# Shaping a minibinder against tryptophanase

The starting design is a 94-residue minibinder that lays its second and third helices against a mostly helical site on tryptophanase from Mycolicibacterium iranicum.

Target: MLESELAWHLADEYGDRFTAADRSTVFVHIGAGDFAEAISFLLEVCARQRISLTAEALASLTEWLRVYDRSADFGAAVARVAG

Starting binder: SDEELVEELEKIFKEIEEIIEFLIVLVAKRDPSLARYLERQLDEMDDIGDQAKEGNLEKGVKQMEKVKANFEDLYEDYKDDDDDDGKKKKKKKN

The two are predicted to dock like this:
């Protein structure tokens, strides 16, 4: 899955649970092409709101960290929403 | 000056809405997940605009200009594939 597609998918699946301000922030990042930033912000919101991600979403995020070499920058964020 | 920045934001949001409407039509066959996401964002554009006006207005204008430019590039990439018989160099997705 492309990083852009992961960002769009997560925003589409979880965005209804966010505040309007947080949905707008995700949209701006995605619209600007800042997909890693969009995913990172989305994860922060999910952690803050205690939104549980599906096993499929966590698997996609784990593959994203590996395929796009994002573990150094975003591995902790993914771990926070997994635990 | 804040009033001028708000007017500029409103203009940019209207332009972005128009680009999104065209993009949805262009991408629907090749990238239906993007088309669905854009349709949802189009429905929320009033809220997105309200949030931008409550923040730093200069930052908001700069961010929305980047969003507009990115969607314009995306629109041209998809339009060239539709209108051109495959000769034109495409712009990669940002």

The binder's helix 2 runs past target Trp8 and Phe27, forming salt bridges with Asp12, Asp16 and Arg23. Helix 3 covers target Val28, Gly31 and Ala32 and reaches Asp34.

All structures here are computer models, and every effect on binding is predicted from them, not measured. Each mutant is compared with the parent, the best design so far, which is replaced only when stated.

## 1. Arg36Asn

What happens if the binder's Arg36, in helix 2, becomes asparagine?

Prediction: Affinity is about the same. A salt bridge to target Asp12 gives way to a hydrogen bond with the same residue, so a neutral polar partner seems sufficient here.

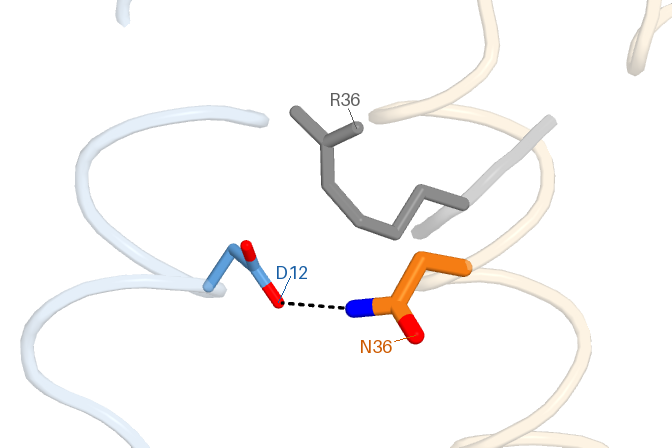
Arg36Asn beside target Asp12, with the old side chain gray, the new one orange and target residues blue. These views use one predicted model apiece and draw its polar contacts as dashes; the text follows the consensus of the predictions, so the two can differ.

## 2. Asn70Gln

What does one extra methylene do at position 70, in helix 3?

Prediction: The modelled interaction gets much weaker. Asn70 hydrogen-bonds to the backbone of target Gly31 and rests against Gly31 and Ala32. The mutant cannot be placed reliably, but a longer side chain plausibly overshoots that close fit.

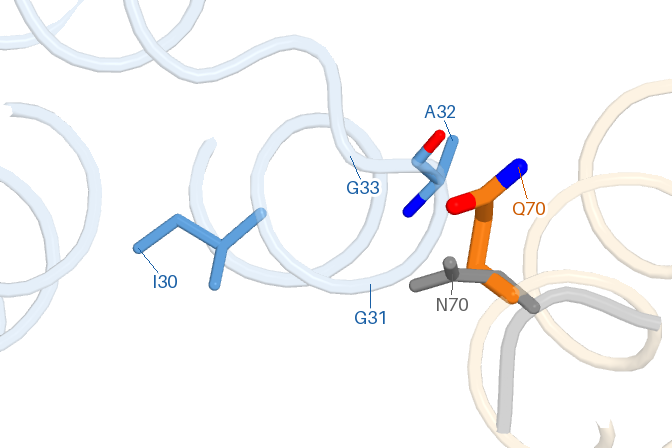
Asn70Gln laid onto the parent's pose, near target Gly31 and Ala32.

## 3. Val67Lys

How does lysine fare in place of Val67, in helix 3?

Prediction: Expect a much weaker binder. Valine sits against target Val28, Gly31 and Ala32. The mutant's pose is uncertain, though this nonpolar patch probably has no way to accommodate a long, charged side chain.

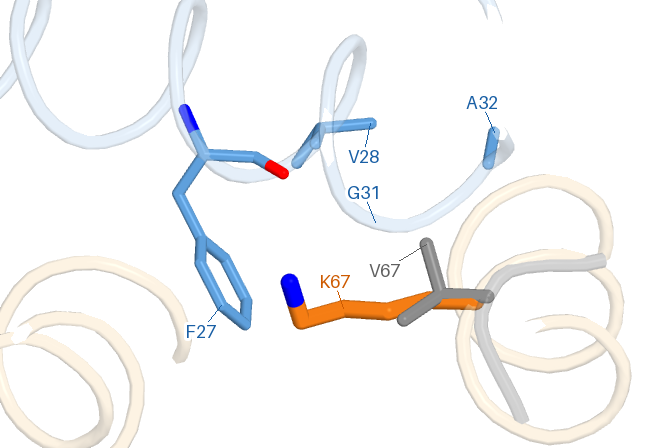
Val67Lys laid onto the parent's pose, near target Val28, Gly31 and Ala32.

## 4. Lys66Thr

And if the neighboring Lys66 becomes threonine?

Prediction: Affinity decreases. Lysine leans on target Ala32 and forms a salt bridge with Asp34. No dependable pose emerges for the mutant, but threonine has neither the reach nor the charge for that bridge.

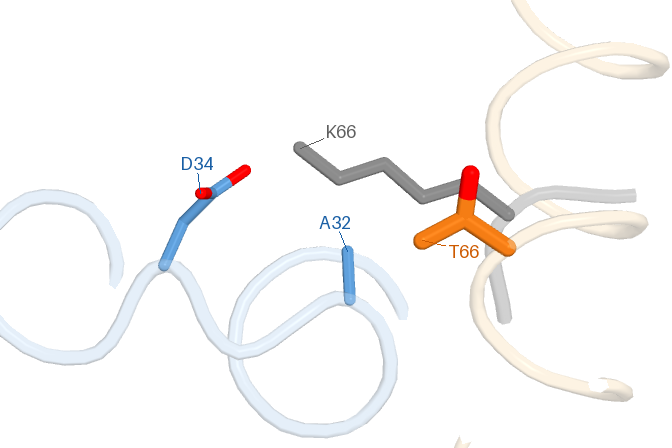
Lys66Thr with target Ala32 and Asp34.

## 5. Lys66His

What about histidine at the same position?

Prediction: This is also a loss, again with no trustworthy pose. Histidine is shorter than lysine and mostly uncharged at neutral pH, so it is probably a poor partner for target Asp34.

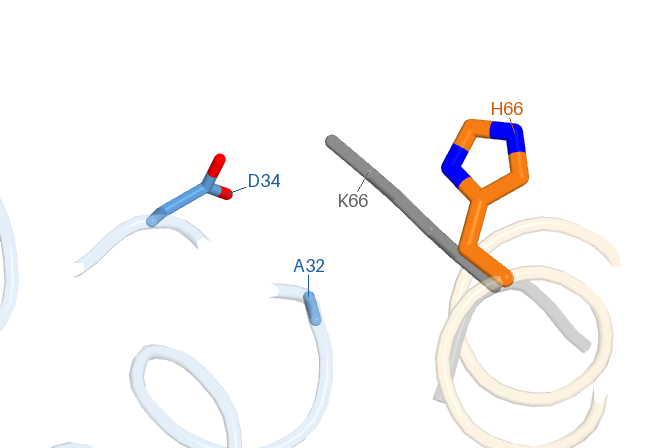
Lys66His with target Ala32 and Asp34.

## 6. Lys66Tyr

How does tyrosine compare there?

Prediction: The modelled interaction weakens sharply, and the binder's placement is unresolved. All three replacements give up the positive charge facing target Asp34, and tyrosine's bulk may add a further cost.

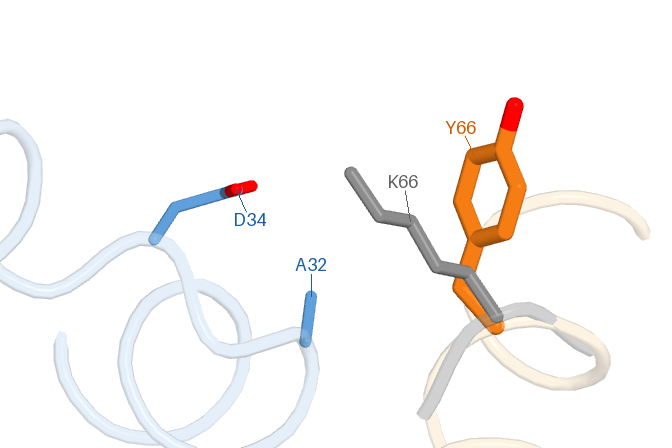
Lys66Tyr laid onto the parent's pose, near target Ala32 and Asp34.

## 7. Arg40Glu

What follows from reversing the charge at position 40, in helix 2?

Prediction: Affinity falls steeply. Arg40 forms salt bridges with target Asp12 and Asp16 and hydrogen-bonds to the Asp12 backbone. The mutant has no reliable pose, but glutamate would presumably repel both aspartates.

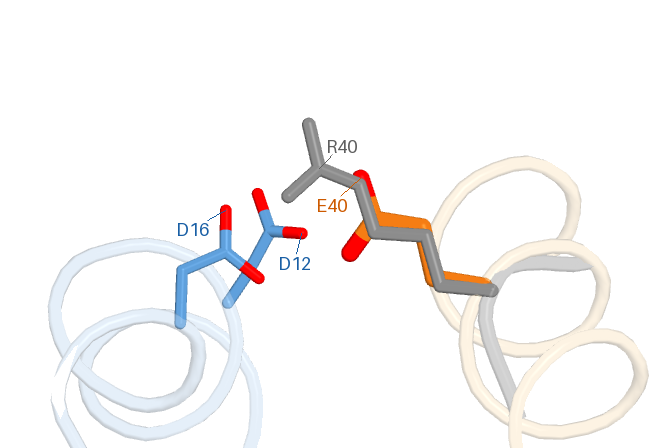
Arg40Glu laid onto the parent's pose, near target Asp12 and Asp16.

## 8. Ser33Thr

What does an added methyl group do at position 33, in helix 2?

Prediction: The gain is large, and this mutant becomes the parent. Neither serine nor threonine keeps a steady hold on the target, so the effect appears indirect.

Elsewhere, binder Gln41 gains contact with target Trp8 and Arg40 with Phe27, while binder Asp31 no longer lies near the like-charged target Glu5. Against that, binder Leu34 loses target Trp8, Tyr37 loses Ile30, and Arg40 approaches the positive Arg23. The helix may settle differently, but these mixed changes do not clearly explain the gain.

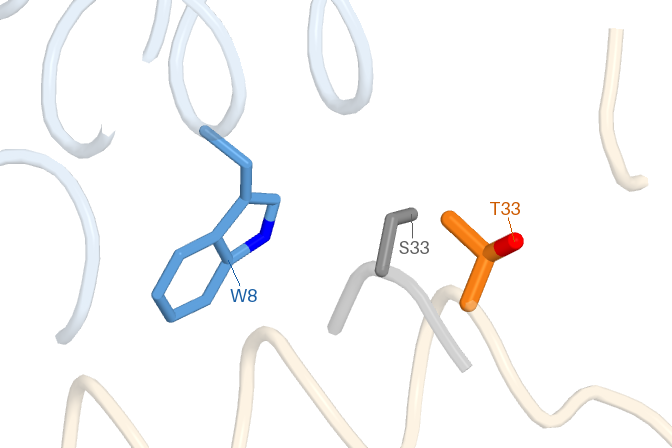
Ser33Thr with target Trp8.

## 9. Gln41Tyr

What if Gln41, in helix 2, becomes aromatic?

Prediction: Affinity increases, and this mutant, which retains Thr33, is the new parent. Tyrosine keeps glutamine's contacts with target Trp8 and Phe27, including the hydrogen bond to the Phe27 backbone, and also reaches Gly31. Its ring probably fills the space better while its hydroxyl preserves the polar link.

Binder Leu38 now meets target Trp8 and Tyr37 meets Asp12, although Ile48 loses Phe27.

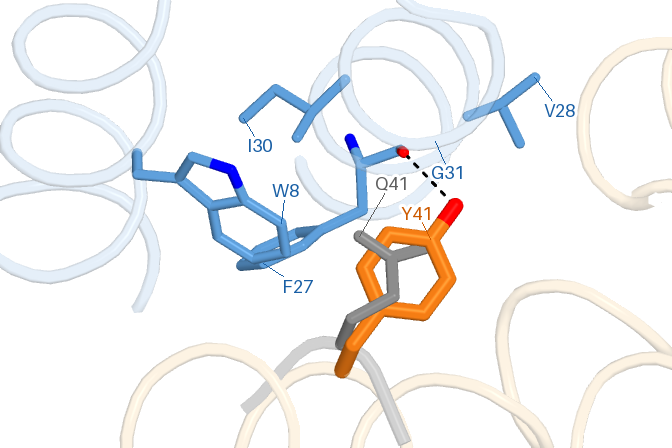
Gln41Tyr among target Trp8, Phe27 and Gly31.

## 10. Lys92Gly

What does removing the Lys92 side chain from the binder's tail do?

Prediction: Affinity hardly moves. Lysine has no lasting target contact, and glycine only grazes target Leu2 and Ser4, so little seems to be at stake.

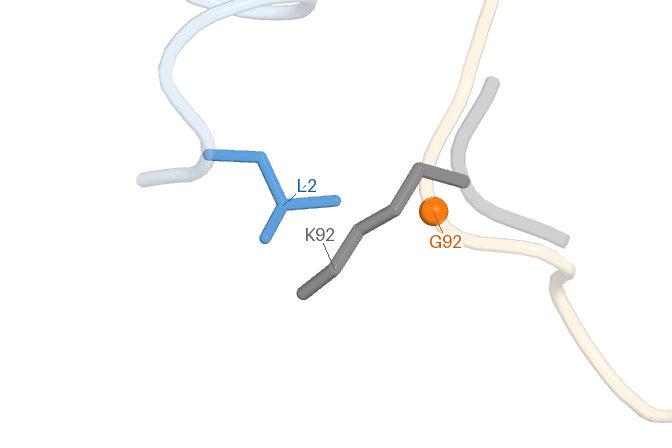
Lys92Gly near target Leu2.

## 11. Leu38Glu

How does glutamate fare in place of Leu38, in helix 2?

Prediction: The mutant is expected to bind far more weakly. Leucine lies against target Trp8, whereas glutamate makes no steady contact, and binder Asn94 also loses its hydrogen bond to Trp8. New contacts from binder Ile48 to target Phe27 and Gln51 to Ala20 do not compensate. A charged group likely makes poor cover for the tryptophan ring.

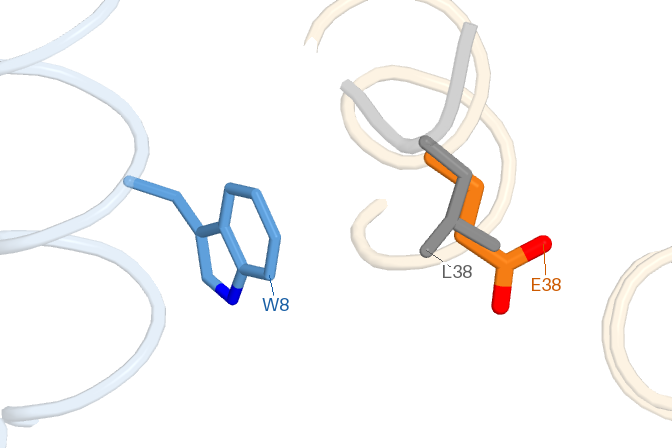
Leu38Glu beside target Trp8.

## 12. Gln51Leu

What if Gln51, in helix 2, turns hydrophobic?

Prediction: There is no appreciable change. Glutamine touches target Ala21 and Ser24, while leucine touches Ser24 and Thr25, apparently an even trade.

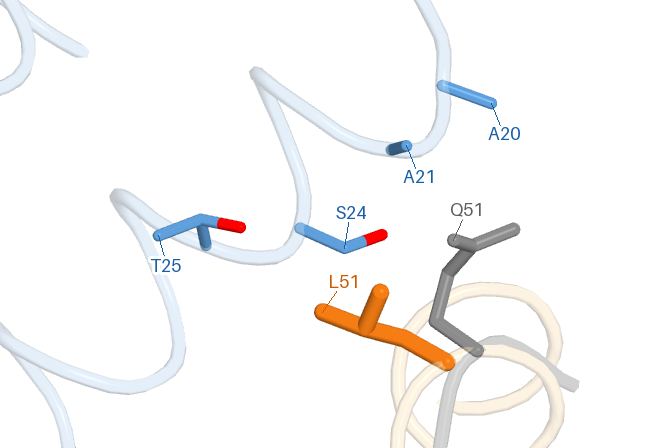
Gln51Leu with target Ala21, Ser24 and Thr25.

## 13. Lys53Val

What happens when Lys53, also in helix 2, becomes valine?

Prediction: The modelled interaction stays about as strong. Neither side chain engages the target consistently, which probably explains the tolerance.

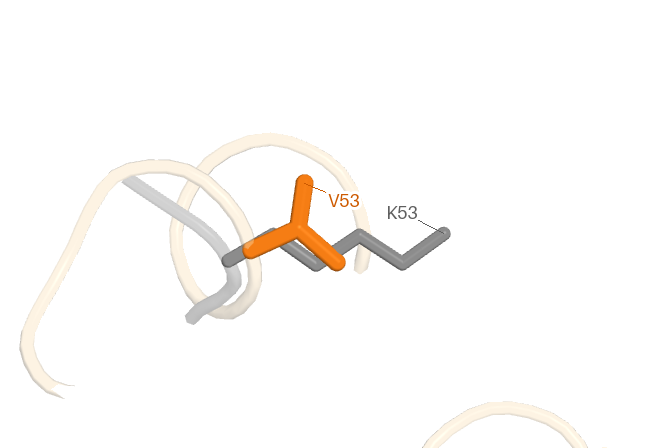
Lys53Val, with no target residue close enough to draw.

## 14. Leu38Ala

Back at position 38, what does alanine do?

Prediction: Affinity decreases. The contact with target Trp8 disappears, as does that between binder Phe71 and target Gly31. Alanine and glutamate both give up leucine's hydrophobic contact, and the milder loss here suggests that glutamate's charge carries an extra penalty.

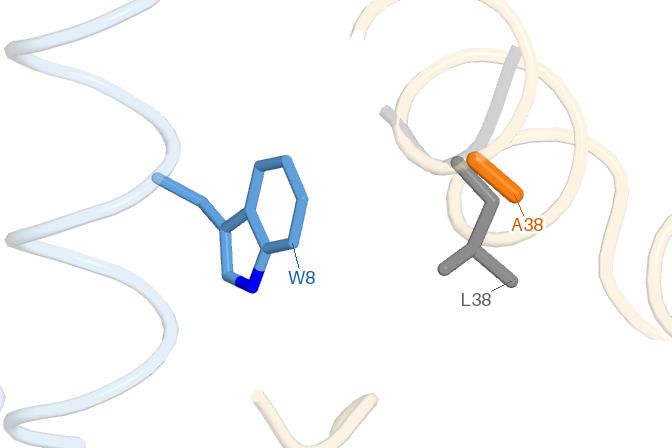
Leu38Ala beside target Trp8.

## 15. Val67Met

How does methionine fare at position 67?

Prediction: It makes a weaker binder. In this parent, valine touches target Gly31 and Ala32; methionine keeps Gly31 but exchanges Ala32 for Val28. Farther away, binder Asp47 loses its salt bridge to target Arg23, and Gln51 trades contact with Ala21 for a hydrogen bond to Thr25. Together with the lysine mutant, this suggests that long side chains disturb the fit here.

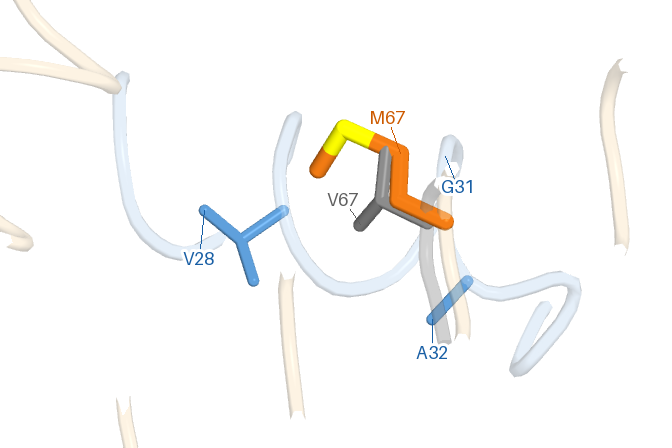
Val67Met with target Val28, Gly31 and Ala32.

## 16. Asn94Gln

What does lengthening the binder's C-terminal side chain do?

Prediction: Affinity is essentially unchanged. Asn94 makes a backbone hydrogen bond to target Trp8, while glutamine has no persistent contact, so that bond seems to contribute little.

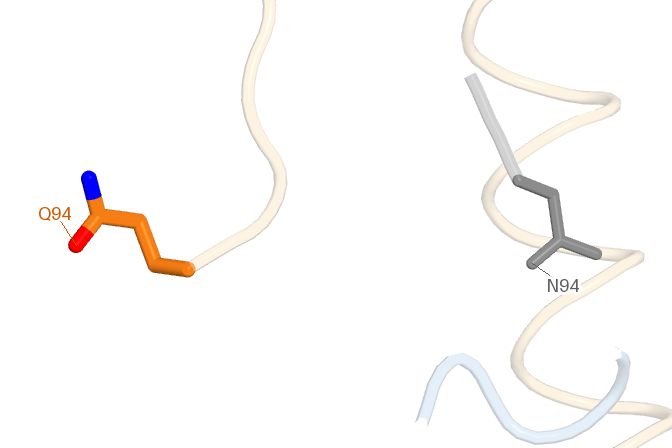
Asn94Gln, with the parent laid onto the new pose and no target residue close enough to draw.

## What this target wants

The best design is Ser33Thr + Gln41Tyr. It has a confidently modelled interface and is expected to bind much more strongly than the starting design.

Final binder: SDEELVEELEKIFKEIEEIIEFLIVLVAKRDPTLARYLERYLDEMDDIGDQAKEGNLEKGVKQMEKVKANFEDLYEDYKDDDDDDGKKKKKKKN

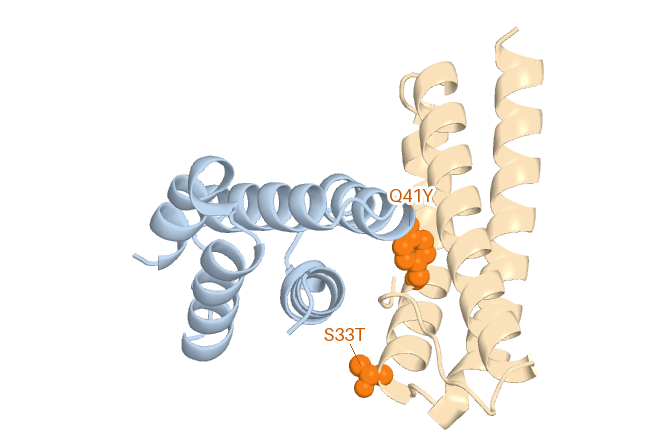
The final complex, with the target pale blue, the binder pale orange and the Thr33 and Tyr41 side chains as orange spheres.

On binder helix 2, the predictions favor hydrophobic cover for target Trp8 and Phe27: leucine at 38, and tyrosine at 41, which also hydrogen-bonds to the target backbone. They favor the positive Arg40 facing target Asp12 and Asp16, and threonine over serine at 33, for reasons that remain unclear.

On helix 3, they favor compact residues against target Gly31 and Ala32, namely nonpolar Val67 and hydrogen-bonding Asn70, with a positive Lys66 reaching Asp34. Binder positions 36, 51, 53, 92 and 94 each tolerate the one substitution tried.

The changes predicted to be worth avoiding are an acid at 38 or 40, a much smaller residue at 38, loss of charge at 66, and longer side chains at 67 or 70.